Mutational analysis of a minibinder against a Methylophaga RNA 2',3'-cyclic phosphodiesterase

The binder covered a surface of strands and adjoining loops on the RNA 2',3'-cyclic phosphodiesterase from Methylophaga. This surface was rich in arginine and lysine, interspersed with aromatic and small polar side chains. All structures and binding changes were computed rather than measured, and reflect how a predictive model judged each mutant's interface.

Target sequence: MKRLFFALWPDNNSRQQIAQINQQIFFPDIRKLIPDNLHITLVFLGNVDDAIATAVQQRAGDIIAPPISLEFNELDYWVKPKIVCLTCQRQPKAVYQLVNALTAMLAEYPVRVEQRPYRAHITLARKAKQRPELNFSPVVINADSFALVESISTEKGVRYQVRERWLLKG

Starting binder sequence: QNYTPAEELLREEPALEFIAEQFGFSWNEANEFYDESGESPDEVALEVIENTLEEEGLDTEENIAAALDQYYKDLYAYLKRKQ

The predicted pose of the binder on its target:
């Protein structure tokens, strides 16, 4: 069994920019995501057996979708989970094309498929007692690839490990 | 009621499905909350229950315990329907 998801995986420059935004957030007991874990989930698979993991990894290489440019220009606060995240006021057609292609491929396997409209976000922190007030320049993620990522539980928390990346062409 | 360790692992996903439906999260969001919390689905549910009651100013020990008790009743009913 492997715990997997597809994601856009930010480069080091973007991670540093996001980390600087995170430095402005000061609440008691807040849990900021470590920079190495910052990502943009496309489709979460959950736990899959190794045969399905291998098959979806091979099938992902057949997906043809254009490069994606996401402008994270909004701070969002999700009250129930007490999560602070960055979101996009607008999402380009290209990100929906990729999510839809991934979802259509995954529908061929016994994997739960989300039916709600896709919303891109970068989680910054959890256990945030209230919405922070931040000033920040938009974070532009220019994605030329997408990744299959394994979620690995460790004694120090979750660690995300990229298994493979594929170019976005078009 | 009495699950082996392997059965407990498999039950985590059905419980997470229930949490997503019960609290109105996408499957992506539910899985991220689970991963990033480092907690069991039950602990994620407890956190969401506490936060929801706190938002309404109703986060007393009695109200949290009652909401959690109702969550477990509804979860077990959900899990039985899946099998």
């Amino acid at each position: 069994m492997k715990r997997l998801f597809f994601a856009l995986w930010p480069d080091n420059n973007s991670r540093q920019q996001i980390a600087q935004i995170n430095q402005q957030i000061f609440f008691p007991d807040i849990r900021k995501l470590i920079p190495d874990n910052l990502h943009i989930t496309l489709v979460f698979l959950g736990n899959v057996d190794d045969a399905i993991a291998t098959a979806v990894q091979q099938r992902a290489g057949d997906i043809i979708a254009p490069p994606i440019s996401l402008e994270f220009n909004e701070l969002d606060y999700w009250v129930k989970p007490k999560i602070v995240c960055l979101t996009c006021q607008r999402q380009p057609k290209a990100v929906y094309q990729l999510v839809n292609a991934l979802t259509a491929m995954l529908a061929e396997y016994p994997v739960r498929v989300e039916q709600r409209p896709y919303r891109a976000h970068i989680t910054l922190a959890r256990k945030a007692k209230q919405r922070p007030e931040l000033n920040f320049s938009p974070v532009v993620i220019n994605a030329d690839s997408f990744a299959l990522v394994e979620s690995i539980s460790t004694e120090k928390g979750v660690r995300y490990q990229v298994r493979e990346r594929w170019l976005l062409k078009g | 009621q009495n699950y082996t360790p392997a059965e407990e692992l498999l039950r985590e996903e059905p419980a997470l499905e229930f949490i997503a439906e019960q609290f109105g999260f996408s499957w992506n969001e539910a899985n991220e909350f689970y991963d990033e919390s480092g907690e069991s689905p039950d602990e994620v549910a407890l956190e969401v229950i506490e936060n929801t009651l706190e938002e309404e100013g109703l986060d007393t020990e009695e109200n949290i315990a009652a909401a959690l008790d109702q969550y477990y009743k509804d979860l077990y009913a959900y899990l039985k329907r899946k099998q």

In the starting model of the 83-residue binder, helix 2 lay across target R3, T41, F44 and H121. Helix 1 reached target N47 and R112, and helix 3 met target K80, K82 and R126. Each mutant was built on and compared with the current lead, initially the starting design.

1. E39T was evaluated, and the predicted verdict was neutral. Binder E39, in a loop, had only grazed target K127, and threonine made no steady contact. The acid appeared to contribute little from this peripheral position, and the mutation was not kept.

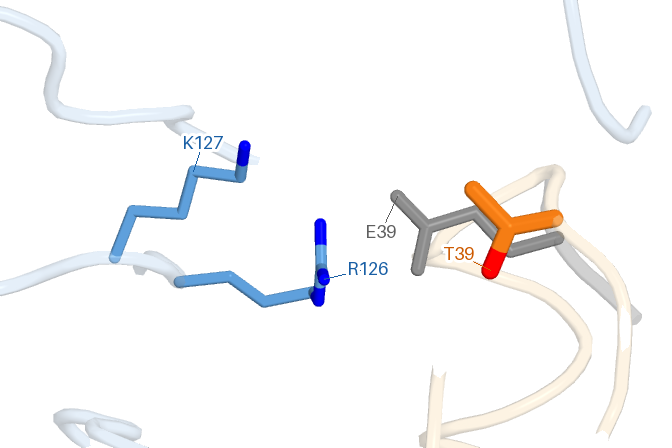
E39T near target R126 and K127, with the old side chain in gray, the new one in orange and target residues in blue. These views use one predicted model apiece and draw its polar contacts as dashes; the discussion ignores those that don't recur across predictions.

2. The N31D mutant was predicted to engage the target far less strongly than the current lead did. Binder N31, in helix 2, had hydrogen-bonded to target R3 and packed against R3 and F44, whereas the mutant could not be placed on the target with confidence. Although an acid might seem a natural partner for arginine, the site may have needed a neutral amide that could lie against the aromatic ring. N31 was retained.

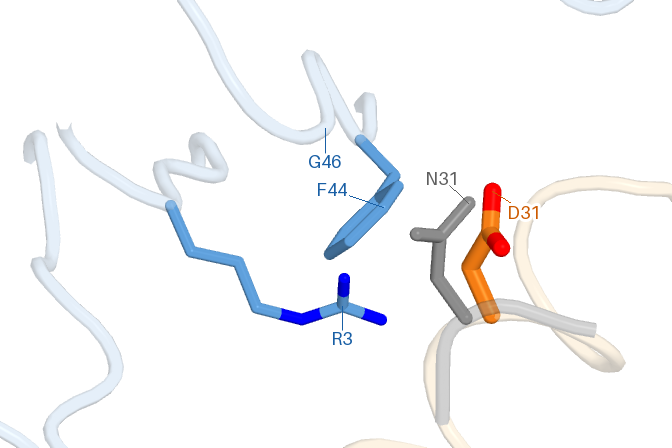
N31D beside target R3, F44 and G46.

3. The change E7Q+E17L+L58E was computed to be stabilizing for binding. Binder positions 7 (helix 1) and 58 (a loop) had no steady target contact before or after, and L17 in helix 1 rested against target R112 as the glutamate had. Binder E13 gained a salt bridge to R112 while losing a hydrogen bond to the target N47 backbone, and binder D35 gained a hydrogen bond to target Y160. No single mutation could be credited, and all three were carried forward in the new lead.

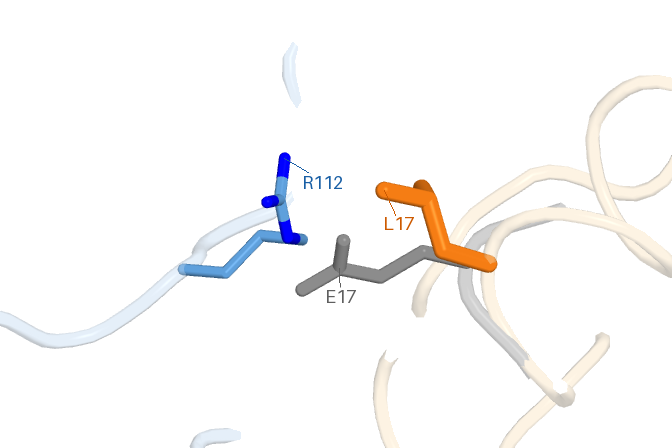
E17L beside target R112.

4. E39S was predicted to have a neutral influence on binding. In the current lead, binder E39 hydrogen-bonded to and packed against target S153, which the shorter serine scarcely reached. Together with the threonine result, this suggested that the contacts of this loop position were dispensable. The lead was unchanged.

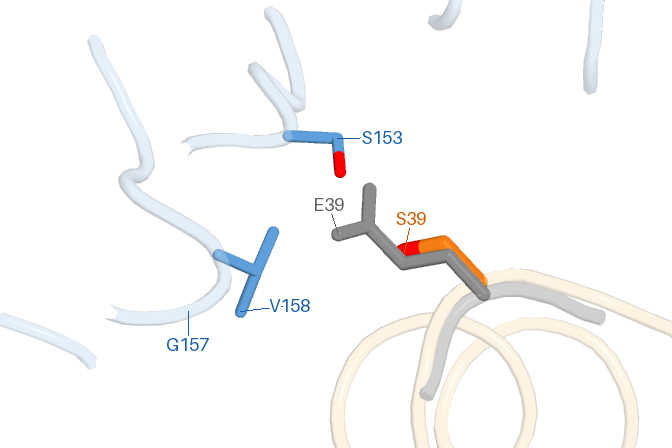
E39S near target S153, G157 and V158.

5. Evaluation of T52R returned a predicted gain. Binder T52, in helix 3, had lightly brushed target K80, and arginine placed a like charge near that lysine, so the local contact did not explain the result. Elsewhere, binder F23 gained packing against target K80 and P81, and binder E12 gained a hydrogen bond to target N47, while binder L17 and W27 lost contacts around target R112. The benefit may have come from this wider adjustment. T52R was carried forward.

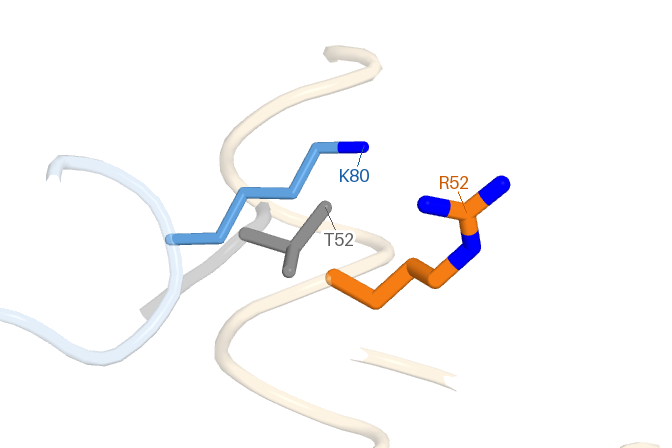
T52R beside target K80.

6. The S26T+F33I+E36K mutant was expected to bind far more weakly than the current lead. Binder S26, in the loop before helix 2, had made only marginal contact with target E114 and R116. In helix 2, F33 had packed against target P81 and I83, and E36 had rested on target L33 and hydrogen-bonded to Y160. No reliable bound arrangement emerged for the mutant. Removing the ring and reversing a charge against a basic surface were both plausible causes, but their effects could not be separated. The set was discarded.

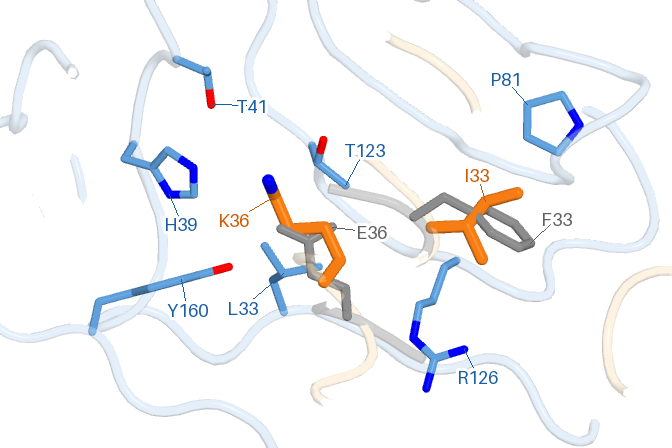
E36K and F33I with target L33, H39, T41, P81, T123, R126 and Y160.

7. The change E12A+S26L+E29F was modelled as strongly destabilizing for binding. Binder E12, in helix 1, had hydrogen-bonded to target N47, while E29, in helix 2, had lain against target W78 and formed a salt bridge with R119. The mutant's placement was too uncertain to assign new contacts. Neither alanine nor phenylalanine could reproduce those polar interactions, and leucine added bulk at loop position 26, so any of the three might have contributed. None was kept.

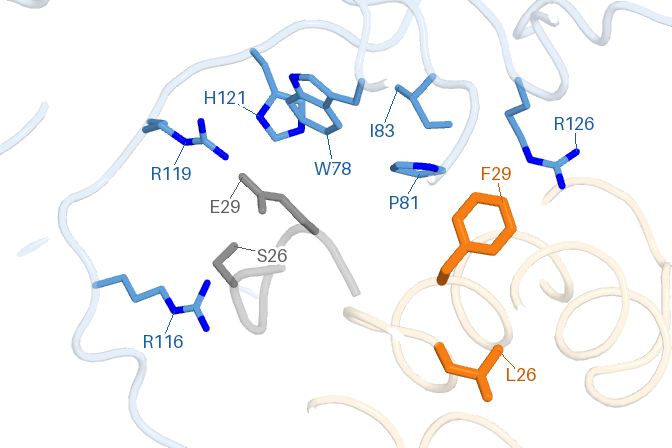
E29F and S26L, with the mutant laid onto the earlier design's pose, near target W78, P81, I83, R116, R119, H121 and R126.

8. S26Y+F33W+Y34F was predicted to disfavor binding by a large margin. Binder Y26 packed against target E114 and R116, which serine had hardly touched. In helix 2, however, W33 kept target I83 but lost P81, and F34 only skimmed target R3, on which the tyrosine had rested. Binder E12 also lost its hydrogen bond to target N47. The added loop packing apparently did not offset these losses, although no individual mutation could be blamed. The lead was unchanged.

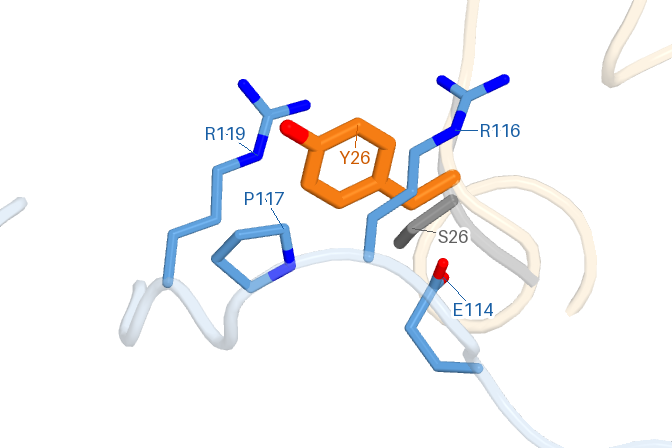
S26Y beside target E114, R116, P117 and R119.

9. For P14A, the predicted verdict was a gain. Neither proline nor alanine at this position in binder helix 1 made steady target contact, so the contacts offered no explanation. Proline lacks the backbone NH used in helical hydrogen bonding, and alanine may have given a more regular helix to support neighboring E12 and E13. P14A was carried forward.

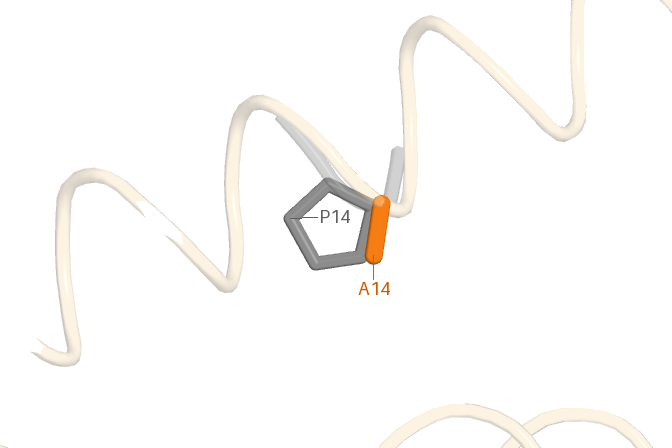
P14A, with no target residue close enough to be drawn.

10. The E12L+L17E+F25L mutant was predicted to engage the target about as strongly as the current lead did. Binder E12 had by now formed a salt bridge with target R3 in addition to its hydrogen bond to N47, and leucine made only slight contact with either. The restored E17 formed a salt bridge with target R112, while binder E13 lost its own. In the loop, binder L25 packed against target W78 and P81 as phenylalanine had, and added a backbone hydrogen bond to R116. Gains and losses may have cancelled, and the set was not adopted.

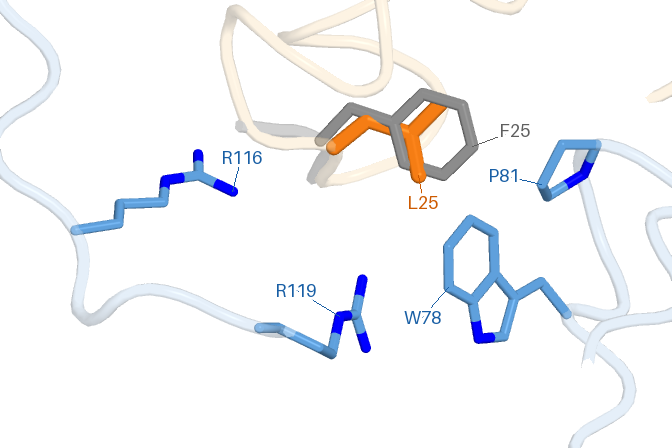
F25L near target W78, P81, R116 and R119.

11. The change E12D was computed to be strongly destabilizing for binding. Aspartate, one methylene shorter than glutamate, made no steady contact with target R3 or N47. Binder N51 and E55, in helix 3, also lost contacts with target K80, although helix 2 gained a few. Because leucine at position 12 had been tolerated alongside two other mutations, the missing bonds were probably not the whole explanation. Aspartate's poor helix propensity may have added to the cost. E12 was retained.

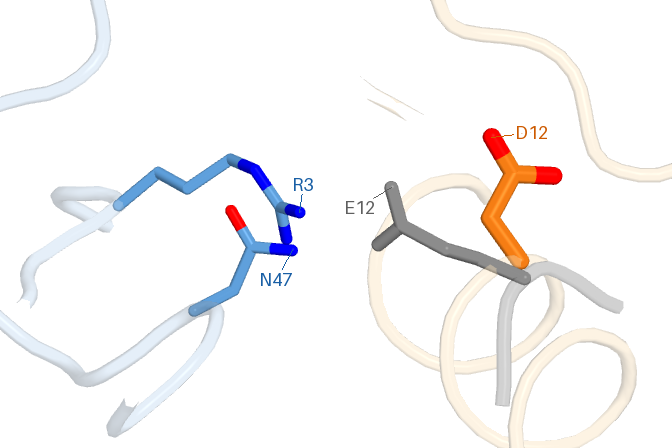
E12D near target R3 and N47.

12. E54W had a neutral influence on predicted binding. Binder E54, in helix 3, had formed a salt bridge with target K82. Tryptophan instead packed against K82 and K129, and binder N51 gained a hydrogen bond to K82. An aromatic ring can lie along lysine side chains, which may have compensated for the lost charge pair. The mutation was not kept.

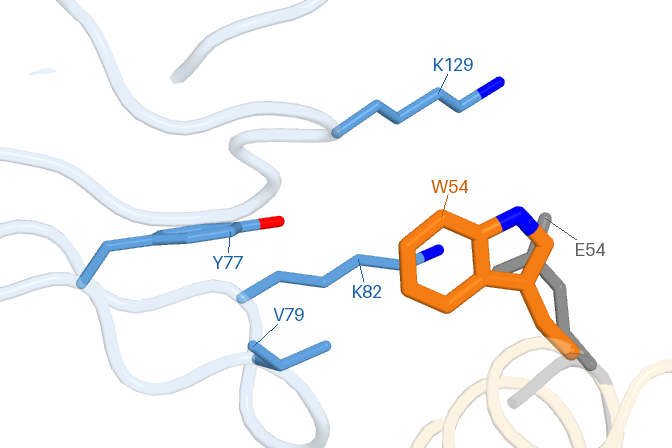
E54W near target Y77, V79, K82 and K129.

13. E29P+N31D+F33Y was assessed as a large predicted loss. All three positions lay in binder helix 2, where E29 had contacted target W78 and R119, N31 had contacted R3 and F44, and F33 had packed against P81, I83 and R126. The model found no dependable placement for the mutant. N31D alone had produced the same result in an earlier lead and may have sufficed here, so neither the potentially helix-breaking proline nor the tyrosine could be judged separately. The set was discarded.

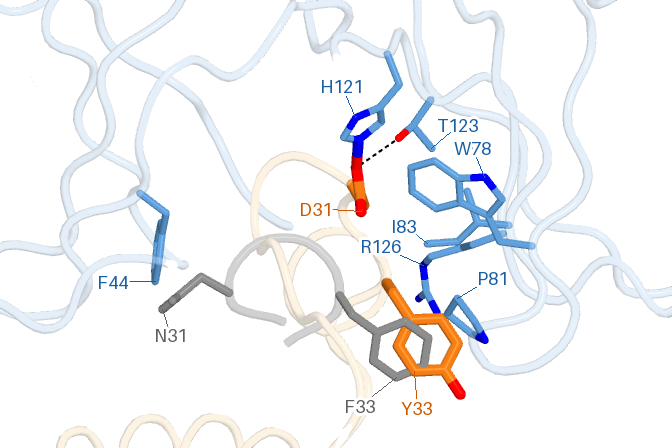
F33Y and N31D with target F44, W78, P81, I83, H121, T123 and R126.

14. The E13D+S37D+E47W mutant was predicted to bind much less strongly than the current lead. Binder D13, in helix 1, exchanged the glutamate's salt bridge to target R112 for one to R3 and hydrogen-bonded to N47, while binder E12 lost both of those partners. In helix 2, D37 replaced a backbone hydrogen bond to target R31 with salt bridges to R31 and R126. In helix 3, W47 packed against target K82 and gave up the glutamate's salt bridge to R126. The new charge pairs may largely have displaced existing ones, but the contacts did not identify a single cause. None of the mutations was kept.

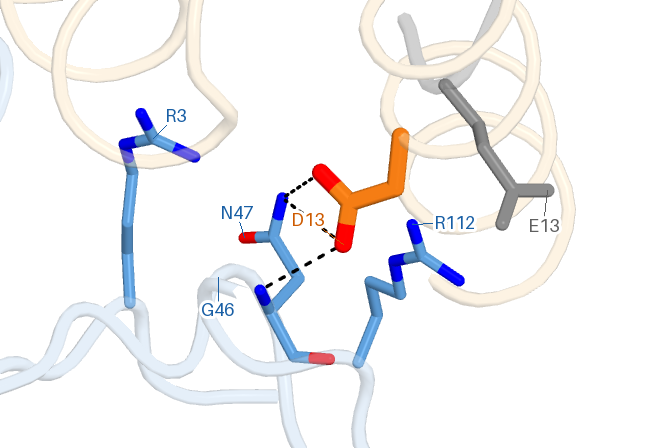
E13D near target R3, G46, N47 and R112.

15. The change L16F+N31R+E36G was modelled as destabilizing for binding. Binder L16, in helix 1, had grazed target R3, and phenylalanine made no steady contact. Binder R31 packed against target F44 and G46 but lacked the asparagine's hydrogen bond to R3. Binder G36 kept a backbone hydrogen bond to target R31 but lost the contacts with L33 and Y160. Binder E12 also lost its salt bridge, and N28 its contacts with target T41 and L42. The outcome was consistent with a preference for a neutral amide at position 31, without isolating it. The lead was unchanged.

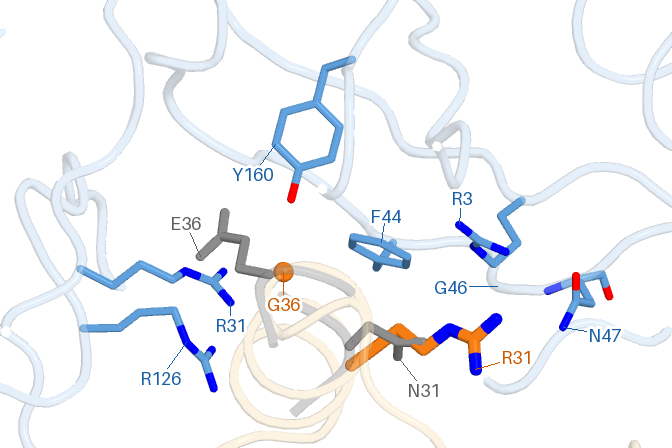
E36G and N31R with target R3, R31, F44, G46, N47, R126 and Y160.

16. S37R was predicted to disfavor binding. Binder S37, in helix 2, had made a backbone hydrogen bond to target R31, whereas arginine only brushed target R31 and R126. Binder E36 also lost its packing against target Y160. Repulsion between arginines may have contributed, but the earlier aspartate-containing mutant had lost the same backbone bond, so a small neutral residue may simply have fitted best. S37 was retained.

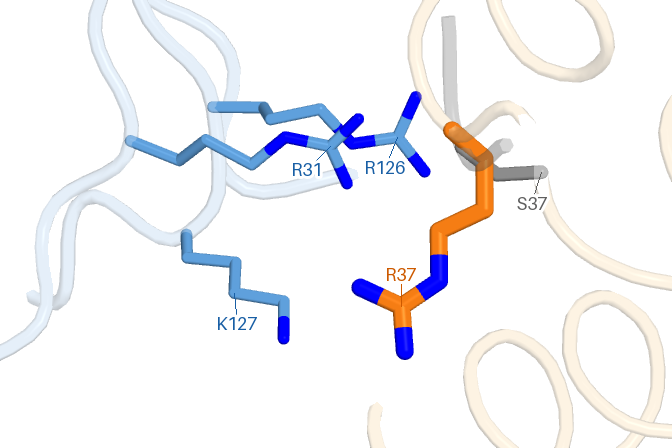
S37R near target R31, R126 and K127.

17. Evaluation of E32Y returned a large predicted loss. Binder E32, in the middle of helix 2, had hydrogen-bonded to target T41 and H121 and packed against F44. Tyrosine packed against target H39, H121 and T123 but made neither hydrogen bond, and binder E29 lost contact with target W78. This polar site appeared to need a carboxylate accepting both bonds more than it needed a bulky ring. The mutation was not kept.

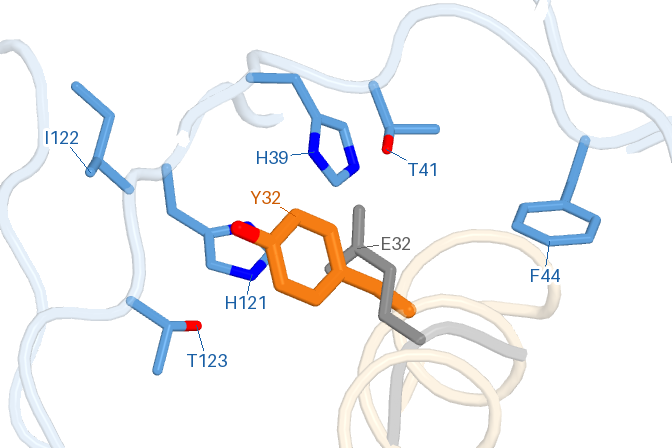
E32Y with target H39, T41, F44, H121, I122 and T123.

The best design overall was the lead established by mutant 9, which carried E7Q+P14A+E17L+T52R+L58E. It was predicted to bind far better than the starting design, and its interface was modelled with confidence.

Final binder sequence: QNYTPAQELLREEAALLFIAEQFGFSWNEANEFYDESGESPDEVALEVIENRLEEEGEDTEENIAAALDQYYKDLYAYLKRKQ

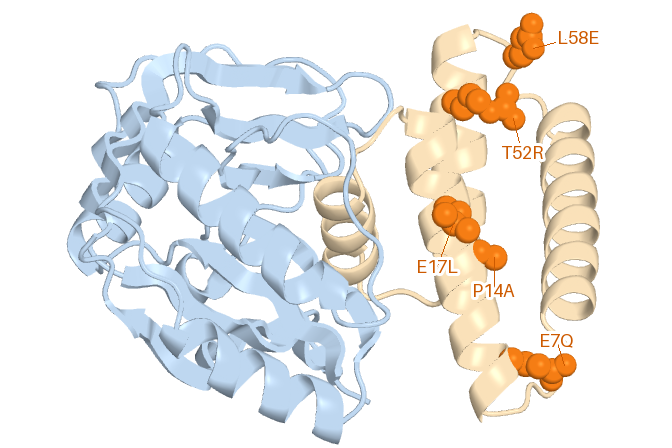
The final complex, with the target in pale blue, the binder in pale orange and the side chains that differ from the start as orange spheres.

The predictions favored preserving binder helix 2 as the core of the interface. Single mutations supported a neutral amide at binder position 31 against target R3 and F44, a glutamate at 32 bonding to target T41 and H121, and a serine at 37 beside target R31. Evidence from combined mutations was less direct, but was consistent with keeping binder E29 against target W78 and R119, F33 against P81 and I83, and E36 against Y160. Binder N28, bonded to the backbone of target L42 and F44, and binder D35, paired with target R3, also anchored the model but were never mutated.

Around this core, the favored design presented binder glutamates 12, 13 and 47 to target R3, R112 and R126, respectively, and hydrophobic side chains at 23 and 25 to target P81. Binder positions 39 and 54 tolerated the replacements tried. The predictions argued against aspartate at binder position 12 or 31, tyrosine at 32 and arginine at 37, and new salt bridges or aromatic packing did not by themselves ensure a gain. The favorable changes, including removal of the proline from helix 1, all lay outside the main contacts and left the helix 2 side chains intact.